Student: What are the two sequences?

Tutor: The target, a DinB family protein from the Terrabacteria group: MSEQQSANGQQRLFNGLIATYRELNLKVRPQPEARLSLGRSGETVRDVIIELRDIELRFSQALKDRLTGAAMADVLAGEDASTQLEIPSPDDTTSEVLSQFGTARESTLAMLQQMPPETWDDQSLGELTIRDATDSLLANDAEHLEQIVTLLGSPSGS

The starting minibinder, 86 residues long: DELEEFERKLEKIVEENGDNPEEFAKKARALLEDFLGEAVDEEELEERYAAAVRAFFDLLEESGNLPLADRFWFRFDIEYFKRARQ

Student: Where do they meet?

Tutor: The binder's third, fourth and fifth helices face two helical stretches of the target, one including Ile18, Tyr21, Arg22 and Arg29, the other running from Ser95 to Leu109. Every structure and outcome here is computed, and none comes from an assay.

Student: The first step edits the binder's phenylalanine 74 to tyrosine, phenylalanine 81 to isoleucine and arginine 85 to aspartate. Phe74 nestles among target Tyr21, Gly102, Arg105, Glu106 and Leu109, Phe81 meets target Arg29 and Ser95, and Arg85 grazes target Glu96. How does predicted binding shift?

Tutor: Downward, with no reliable placement of the binder. The added hydroxyl may fit poorly, or Asp85 may repel the target's Glu96.

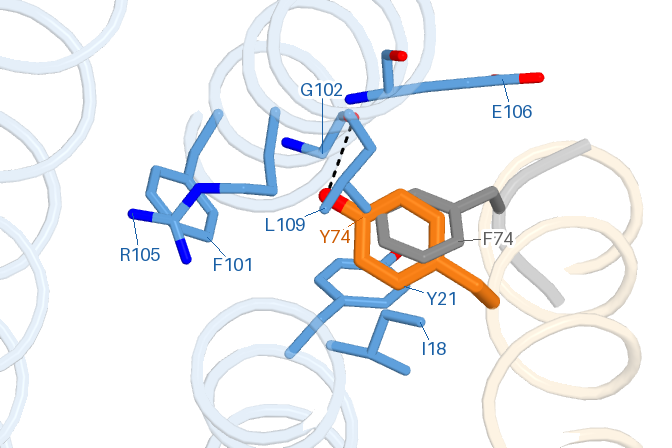
Phenylalanine 74 to tyrosine near target Tyr21, Gly102 and Leu109, with the old side chain gray, the new one orange and target residues blue. The close-ups each come from a single predicted structure, whose polar contacts are dashed; the text counts only contacts that most of the models share.

Student: Next come tyrosine 49 to aspartate, aspartate 70 to glutamine and phenylalanine 81 to glutamine. Both rings lean on target Arg29, while Asp70 touches target Ile18 and forms a salt bridge with target Arg22. Does this retain, exceed or fall short of the running best's predicted binding?

Tutor: It falls far short, and its position is uncertain. Giving up a charge pair and two rings together is probably costly.

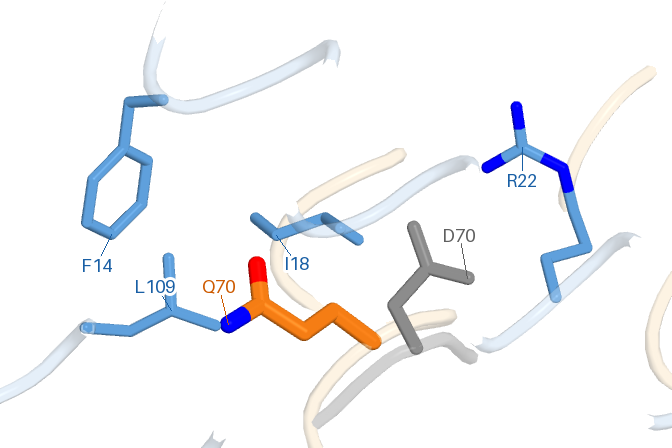
Aspartate 70 to glutamine, overlaid on the earlier pose, near target Ile18 and Arg22.

Student: Now tryptophan 73, phenylalanine 74 and phenylalanine 81 each go to leucine. Trp73 brushes target Tyr21, beside Phe74's broad contact, and Phe81 meets target Arg29. Is the prediction stronger, weaker or unchanged?

Tutor: Weaker, without a settled arrangement. Shrinking three aromatics at once may remove too much surface, though no single edit can be blamed.

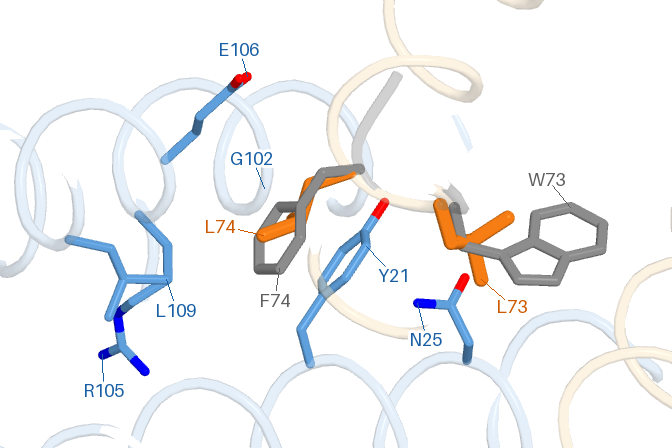
Phenylalanine 74 and tryptophan 73 to leucine near target Tyr21, Gly102 and Arg105.

Student: Take phenylalanine 57 to serine, phenylalanine 74 to glutamate and arginine 75 to leucine. Phe57 rests on target Arg22 and Leu26, and Phe74 and, lightly, Arg75 reach target Glu106. Is the modelled effect on affinity enhancing, neutral or detrimental?

Tutor: Detrimental, and the docking is unresolved. Serine probably covers little of the target's Leu26, and Glu74 would bring like charge toward its Glu106.

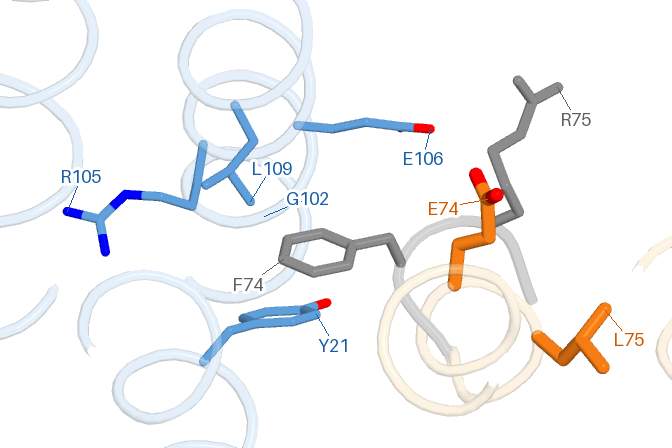
Phenylalanine 74 to glutamate and arginine 75 to leucine, overlaid on the earlier pose, near target Tyr21 and Glu106.

Student: What about phenylalanine 57 to tryptophan, phenylalanine 74 to leucine and arginine 85 to glutamate? The old residues touch target Leu26, Tyr21 and, faintly, Glu96, respectively. Should we expect worse binding than the running best?

Tutor: Yes, worse, with no dependable geometry. Tryptophan may be too bulky there, or Glu85 may repel the target's Glu96.

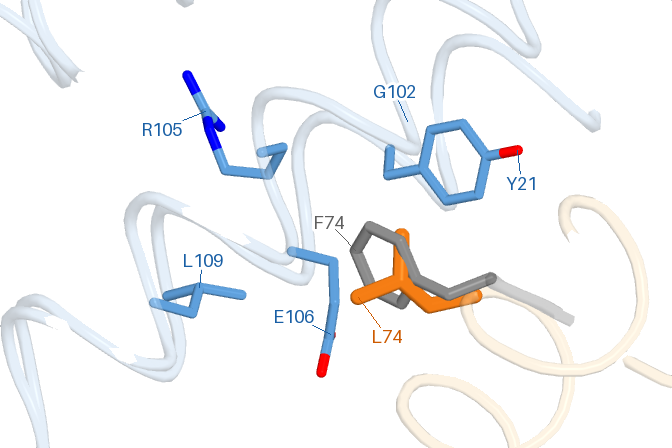
Phenylalanine 74 to leucine near target Tyr21, Gly102 and Leu109.

Student: Then alanine 50 to leucine, leucine 66 to glutamine and aspartate 77 to asparagine. Ala50 touches target Pro30, and Leu66 target Arg22. Asp77, in a loop, hydrogen-bonds to target Tyr21 and pairs with target Arg29. Which way does predicted binding move?

Tutor: Down, so the starting design remains the running best. The pose is doubtful, but neutral asparagine cannot keep that salt bridge, which may contribute.

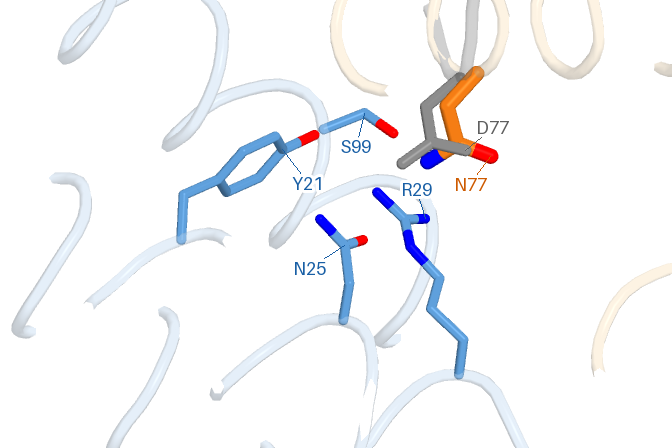
Aspartate 77 to asparagine, overlaid on the earlier pose, near target Tyr21 and Arg29.

Student: Consider arginine 54 to methionine, phenylalanine 57 to tyrosine and phenylalanine 74 to leucine. Arg54 skims target Leu26, Phe57 rests on target Arg22 and Leu26, and Phe74 lies between target Tyr21 and Leu109. How does predicted binding compare with the running best?

Tutor: It far exceeds it, and all three edits carry forward. Met54 lies against target Leu26 and Pro30. Tyr57 keeps the ring's contacts and adds a hydrogen bond to target Asn25. Leu74 trades target Leu109 for Ile18. Elsewhere, Ala50 moves from target Pro30 to Arg29, and Phe81 leaves target Ser95.

Methionine plausibly suits that nonpolar patch better than a charged arginine. Leu74 also appears in two variants predicted to be weaker, so the credit belongs to the combination.

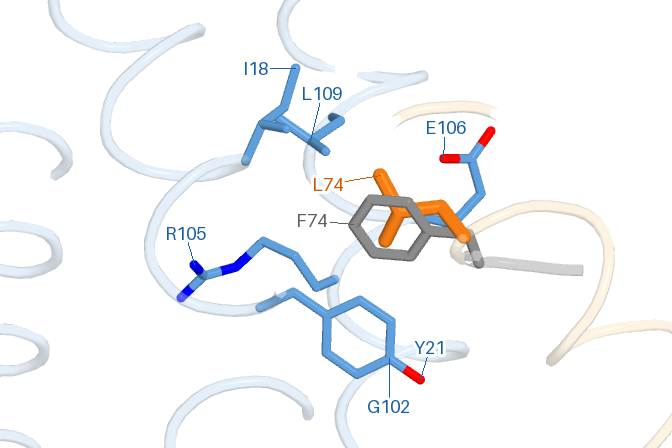
Phenylalanine 74 to leucine near target Ile18, Tyr21 and Leu109.

Student: Next are alanine 50 to aspartate, arginine 75 to lysine and tyrosine 80 to phenylalanine. Ala50 touches target Arg29, Arg75 grazes target Glu106, and Tyr80 has no lasting contact. Stronger, weaker or unchanged in the prediction?

Tutor: Much weaker, with no trustworthy placement. The contacts don't explain it, since two edits are conservative and aspartate could complement the target's arginine.

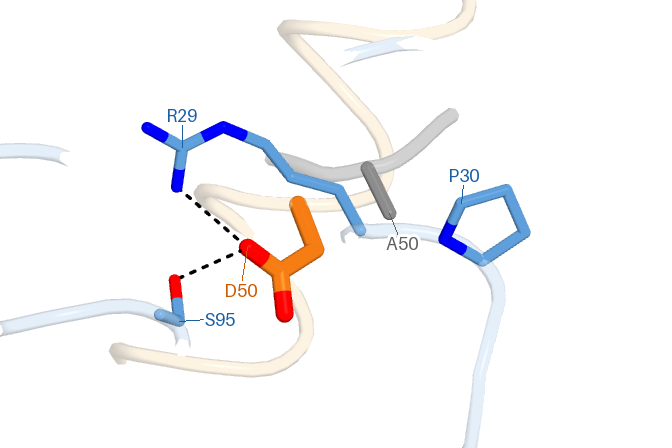
Alanine 50 to aspartate near target Arg29, Pro30 and Ser95.

Student: Now arginine 75 to threonine, aspartate 77 to tryptophan and arginine 85 to lysine. The arginines brush target Glu106 and Gln100, respectively, and Asp77 bonds to target Tyr21 and Arg29. How would you classify the computed effect on affinity?

Tutor: Strongly detrimental, with the binder's position unclear. Tryptophan forfeits aspartate's salt bridge and may crowd the site, while threonine removes a positive charge near target Glu106.

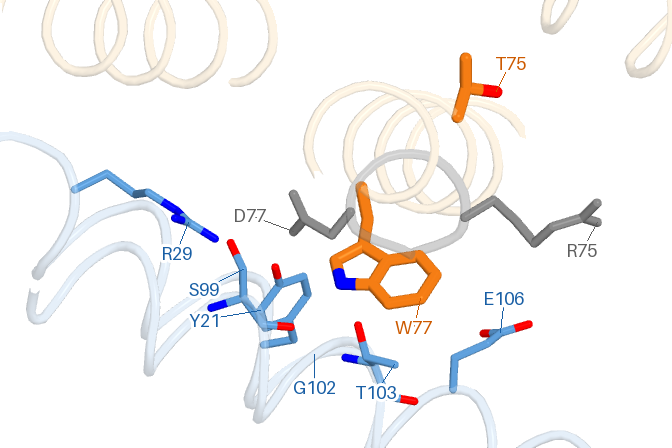
Aspartate 77 to tryptophan and arginine 75 to threonine, overlaid on the earlier pose, near target Tyr21, Arg29 and Glu106.

Student: Take glutamate 46 to leucine, alanine 50 to aspartate and leucine 74 to phenylalanine. Glu46 hydrogen-bonds to target Ser95 near the like-charged Glu96, Ala50 meets target Arg29, and Leu74 reaches target Ile18 and Tyr21. Is binding expected to be worse?

Tutor: Yes, far worse, and no clear pose emerges. Leu46 cannot make that hydrogen bond, and the restored ring may no longer fit alongside the other edits.

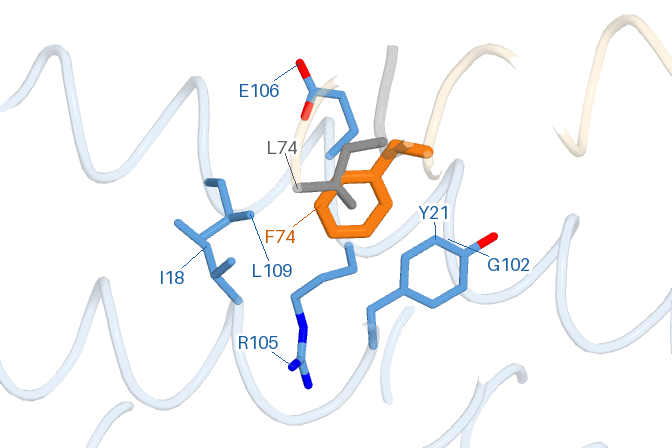
Leucine 74 to phenylalanine near target Ile18, Tyr21 and Leu109.

Student: What of alanine 50 to valine, leucine 66 to alanine and isoleucine 78 to glutamine? Ala50 touches target Arg29, Leu66 target Arg22, and Ile78 target Thr103 and Glu106. Does predicted binding shift?

Tutor: Sharply downward. Val50 still meets target Arg29, but Ala66 hardly reaches target Arg22, and both Gln78 and Leu74 lose target Glu106. Tyr49 gains a hydrogen bond to target Arg29, and Arg71 gains one to target Gln113 while touching target Ile18. These apparently don't repay the lost packing.

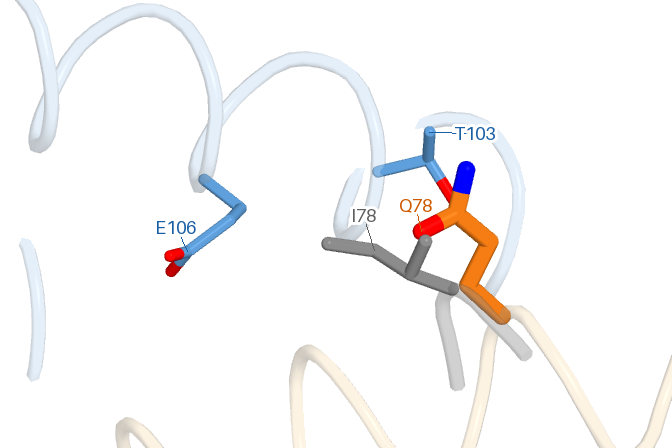
Isoleucine 78 to glutamine near target Thr103 and Glu106.

Student: Then alanine 50 to aspartate, tryptophan 73 to leucine and tyrosine 80 to phenylalanine. Ala50 meets target Arg29, Trp73 skims target Tyr21 and Asn25, and Tyr80 has no regular partner. Does this retain, exceed or fall short of the running best's predicted binding?

Tutor: It far exceeds it, and all three edits are kept. Asp50 forms a salt bridge with target Arg29 and a hydrogen bond to target Ser95. Leu73 only brushes target Tyr21, and Phe80 makes no lasting contact. Lys82 now pairs with target Glu96, which the binder's Glu42 and Glu46 also approach despite their like charge.

Asp50's bonds look useful, yet it appears in two variants predicted to be much weaker. One also has Phe80, differing only in having Trp73 and Lys75. So the smaller Leu73, the retained Arg75, or both probably let this arrangement form.

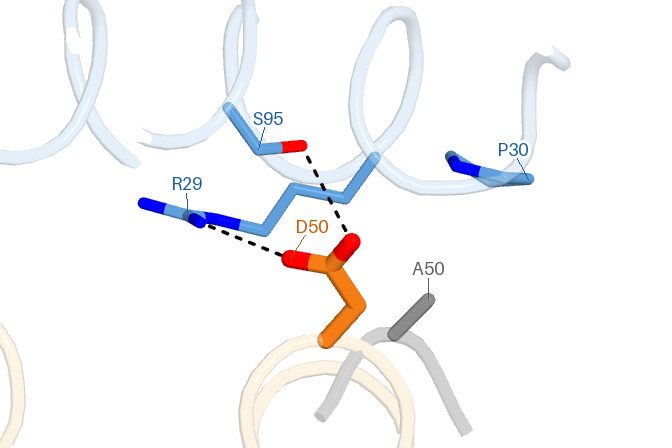
Alanine 50 to aspartate near target Arg29, Pro30 and Ser95.

Student: Next, aspartate 41 to serine, glutamate 47 to aspartate and methionine 54 to serine. Only Met54 steadily touches the target, at Leu26 and Pro30. Is the predicted binder stronger, weaker or unchanged?

Tutor: Much weaker, with uncertain docking. Small, polar serine would probably leave that patch uncovered, though the other edits could matter indirectly.

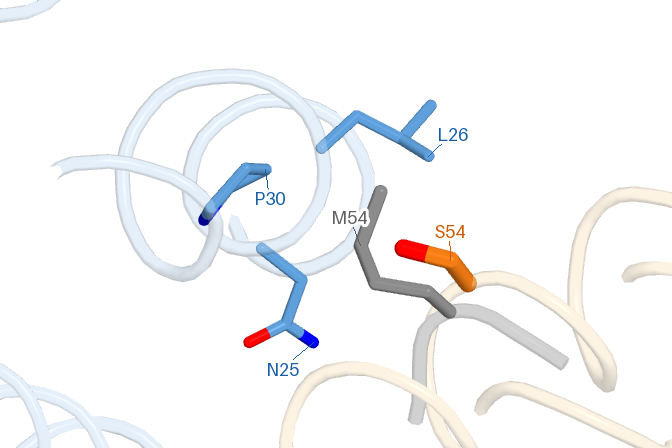
Methionine 54 to serine near target Leu26 and Pro30.

Student: Consider leucine 66 to phenylalanine, aspartate 70 to glutamate and arginine 71 to tyrosine. Leu66 rests on target Arg22. Asp70 and Arg71 both touch target Ile18 and pair with target Arg22 and Glu106, respectively. Is the modelled effect enhancing, neutral or detrimental?

Tutor: Strongly detrimental, without a credible pose. Tyrosine cannot keep arginine's salt bridge, and the two larger side chains may crowd target Arg22.

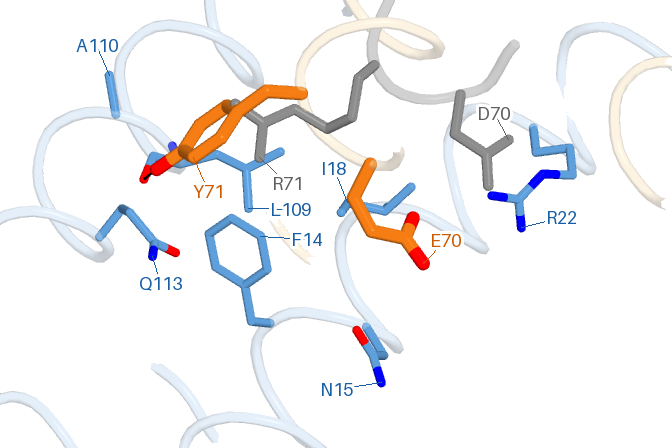
Arginine 71 to tyrosine and aspartate 70 to glutamate near target Ile18, Arg22 and Leu109.

Student: Now asparagine 20 to aspartate, aspartate 50 to valine and methionine 54 to proline. Asn20 has no steady target partner, Asp50 bonds to target Arg29 and Ser95, and Met54 covers target Leu26 and Pro30. Should we expect worse binding?

Tutor: Yes, far worse, and the placement is unreliable. Valine can make neither of aspartate's bonds, and proline probably disrupts the binder's third helix.

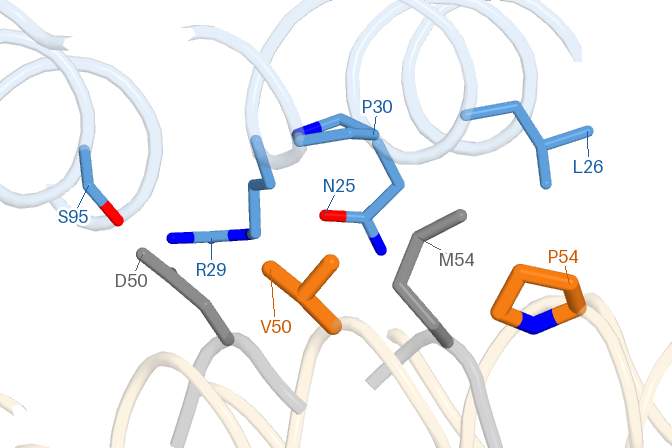
Aspartate 50 to valine and methionine 54 to proline near target Leu26, Arg29 and Pro30.

Student: And tyrosine 49 to phenylalanine, leucine 66 to tyrosine and leucine 74 to valine? Tyr49 leans on target Arg29, Leu66 on target Arg22, and Leu74 on target Ile18, Tyr21, Gly102, Arg105 and Glu106. How does predicted binding shift?

Tutor: Far downward, with no well-defined complex. Valine may be too short to span both target helices, or tyrosine too large at 66.

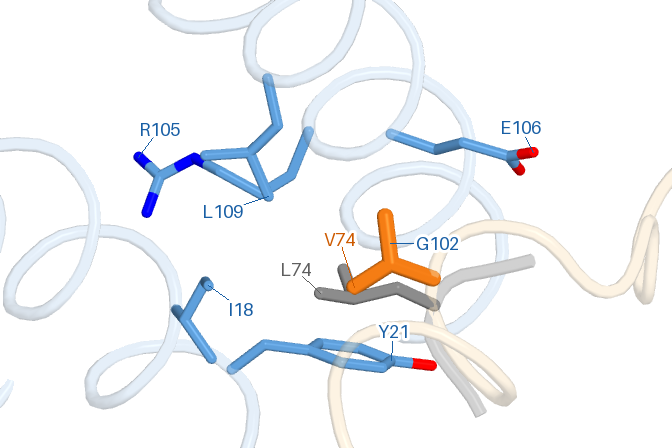
Leucine 74 to valine near target Ile18, Tyr21 and Gly102.

Student: Which design is best overall?

Tutor: The one carrying Asp50, Met54, Tyr57, Leu73, Leu74 and Phe80. It has a confidently modelled interface and is predicted to bind far better than the start: DELEEFERKLEKIVEENGDNPEEFAKKARALLEDFLGEAVDEEELEERYDAAVMAFYDLLEESGNLPLADRFLLRFDIEFFKRARQ

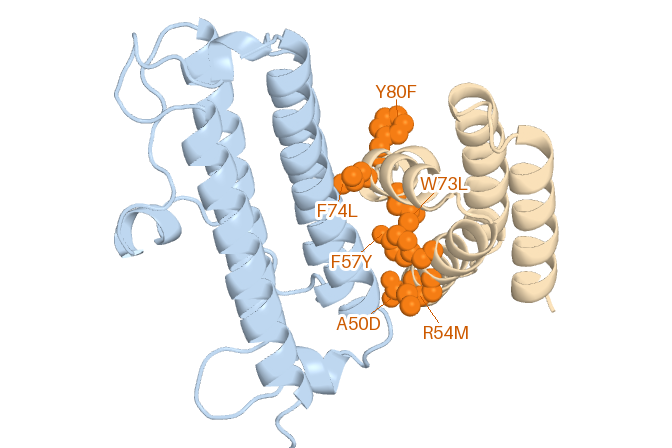
The final complex, target pale blue and binder pale orange, with side chains that differ from the start as orange spheres.

Student: So what does this target want from a binder?

Tutor: The predictions favor nonpolar packing bordered by matched charges. Binder Leu74 spans the two target helices, Met54 covers target Leu26 and Pro30, and Tyr57 combines ring contact with a hydrogen bond to target Asn25. Binder Tyr49, Val53 and Leu66 lie along the target's Arg29 and Arg22.

Those two target arginines pair with binder aspartates at 50 and 70. The target's Glu106 pairs with binder Arg71 and Arg75, and its Glu96 with binder Lys82.

The predictions disfavor variants that strip those charges, put serine or proline at 54, resize Leu66, or make 74 polar or smaller than leucine. Since the edits come in groups, each preference is an inference, and Leu74 and Asp50 are favored only in certain combinations.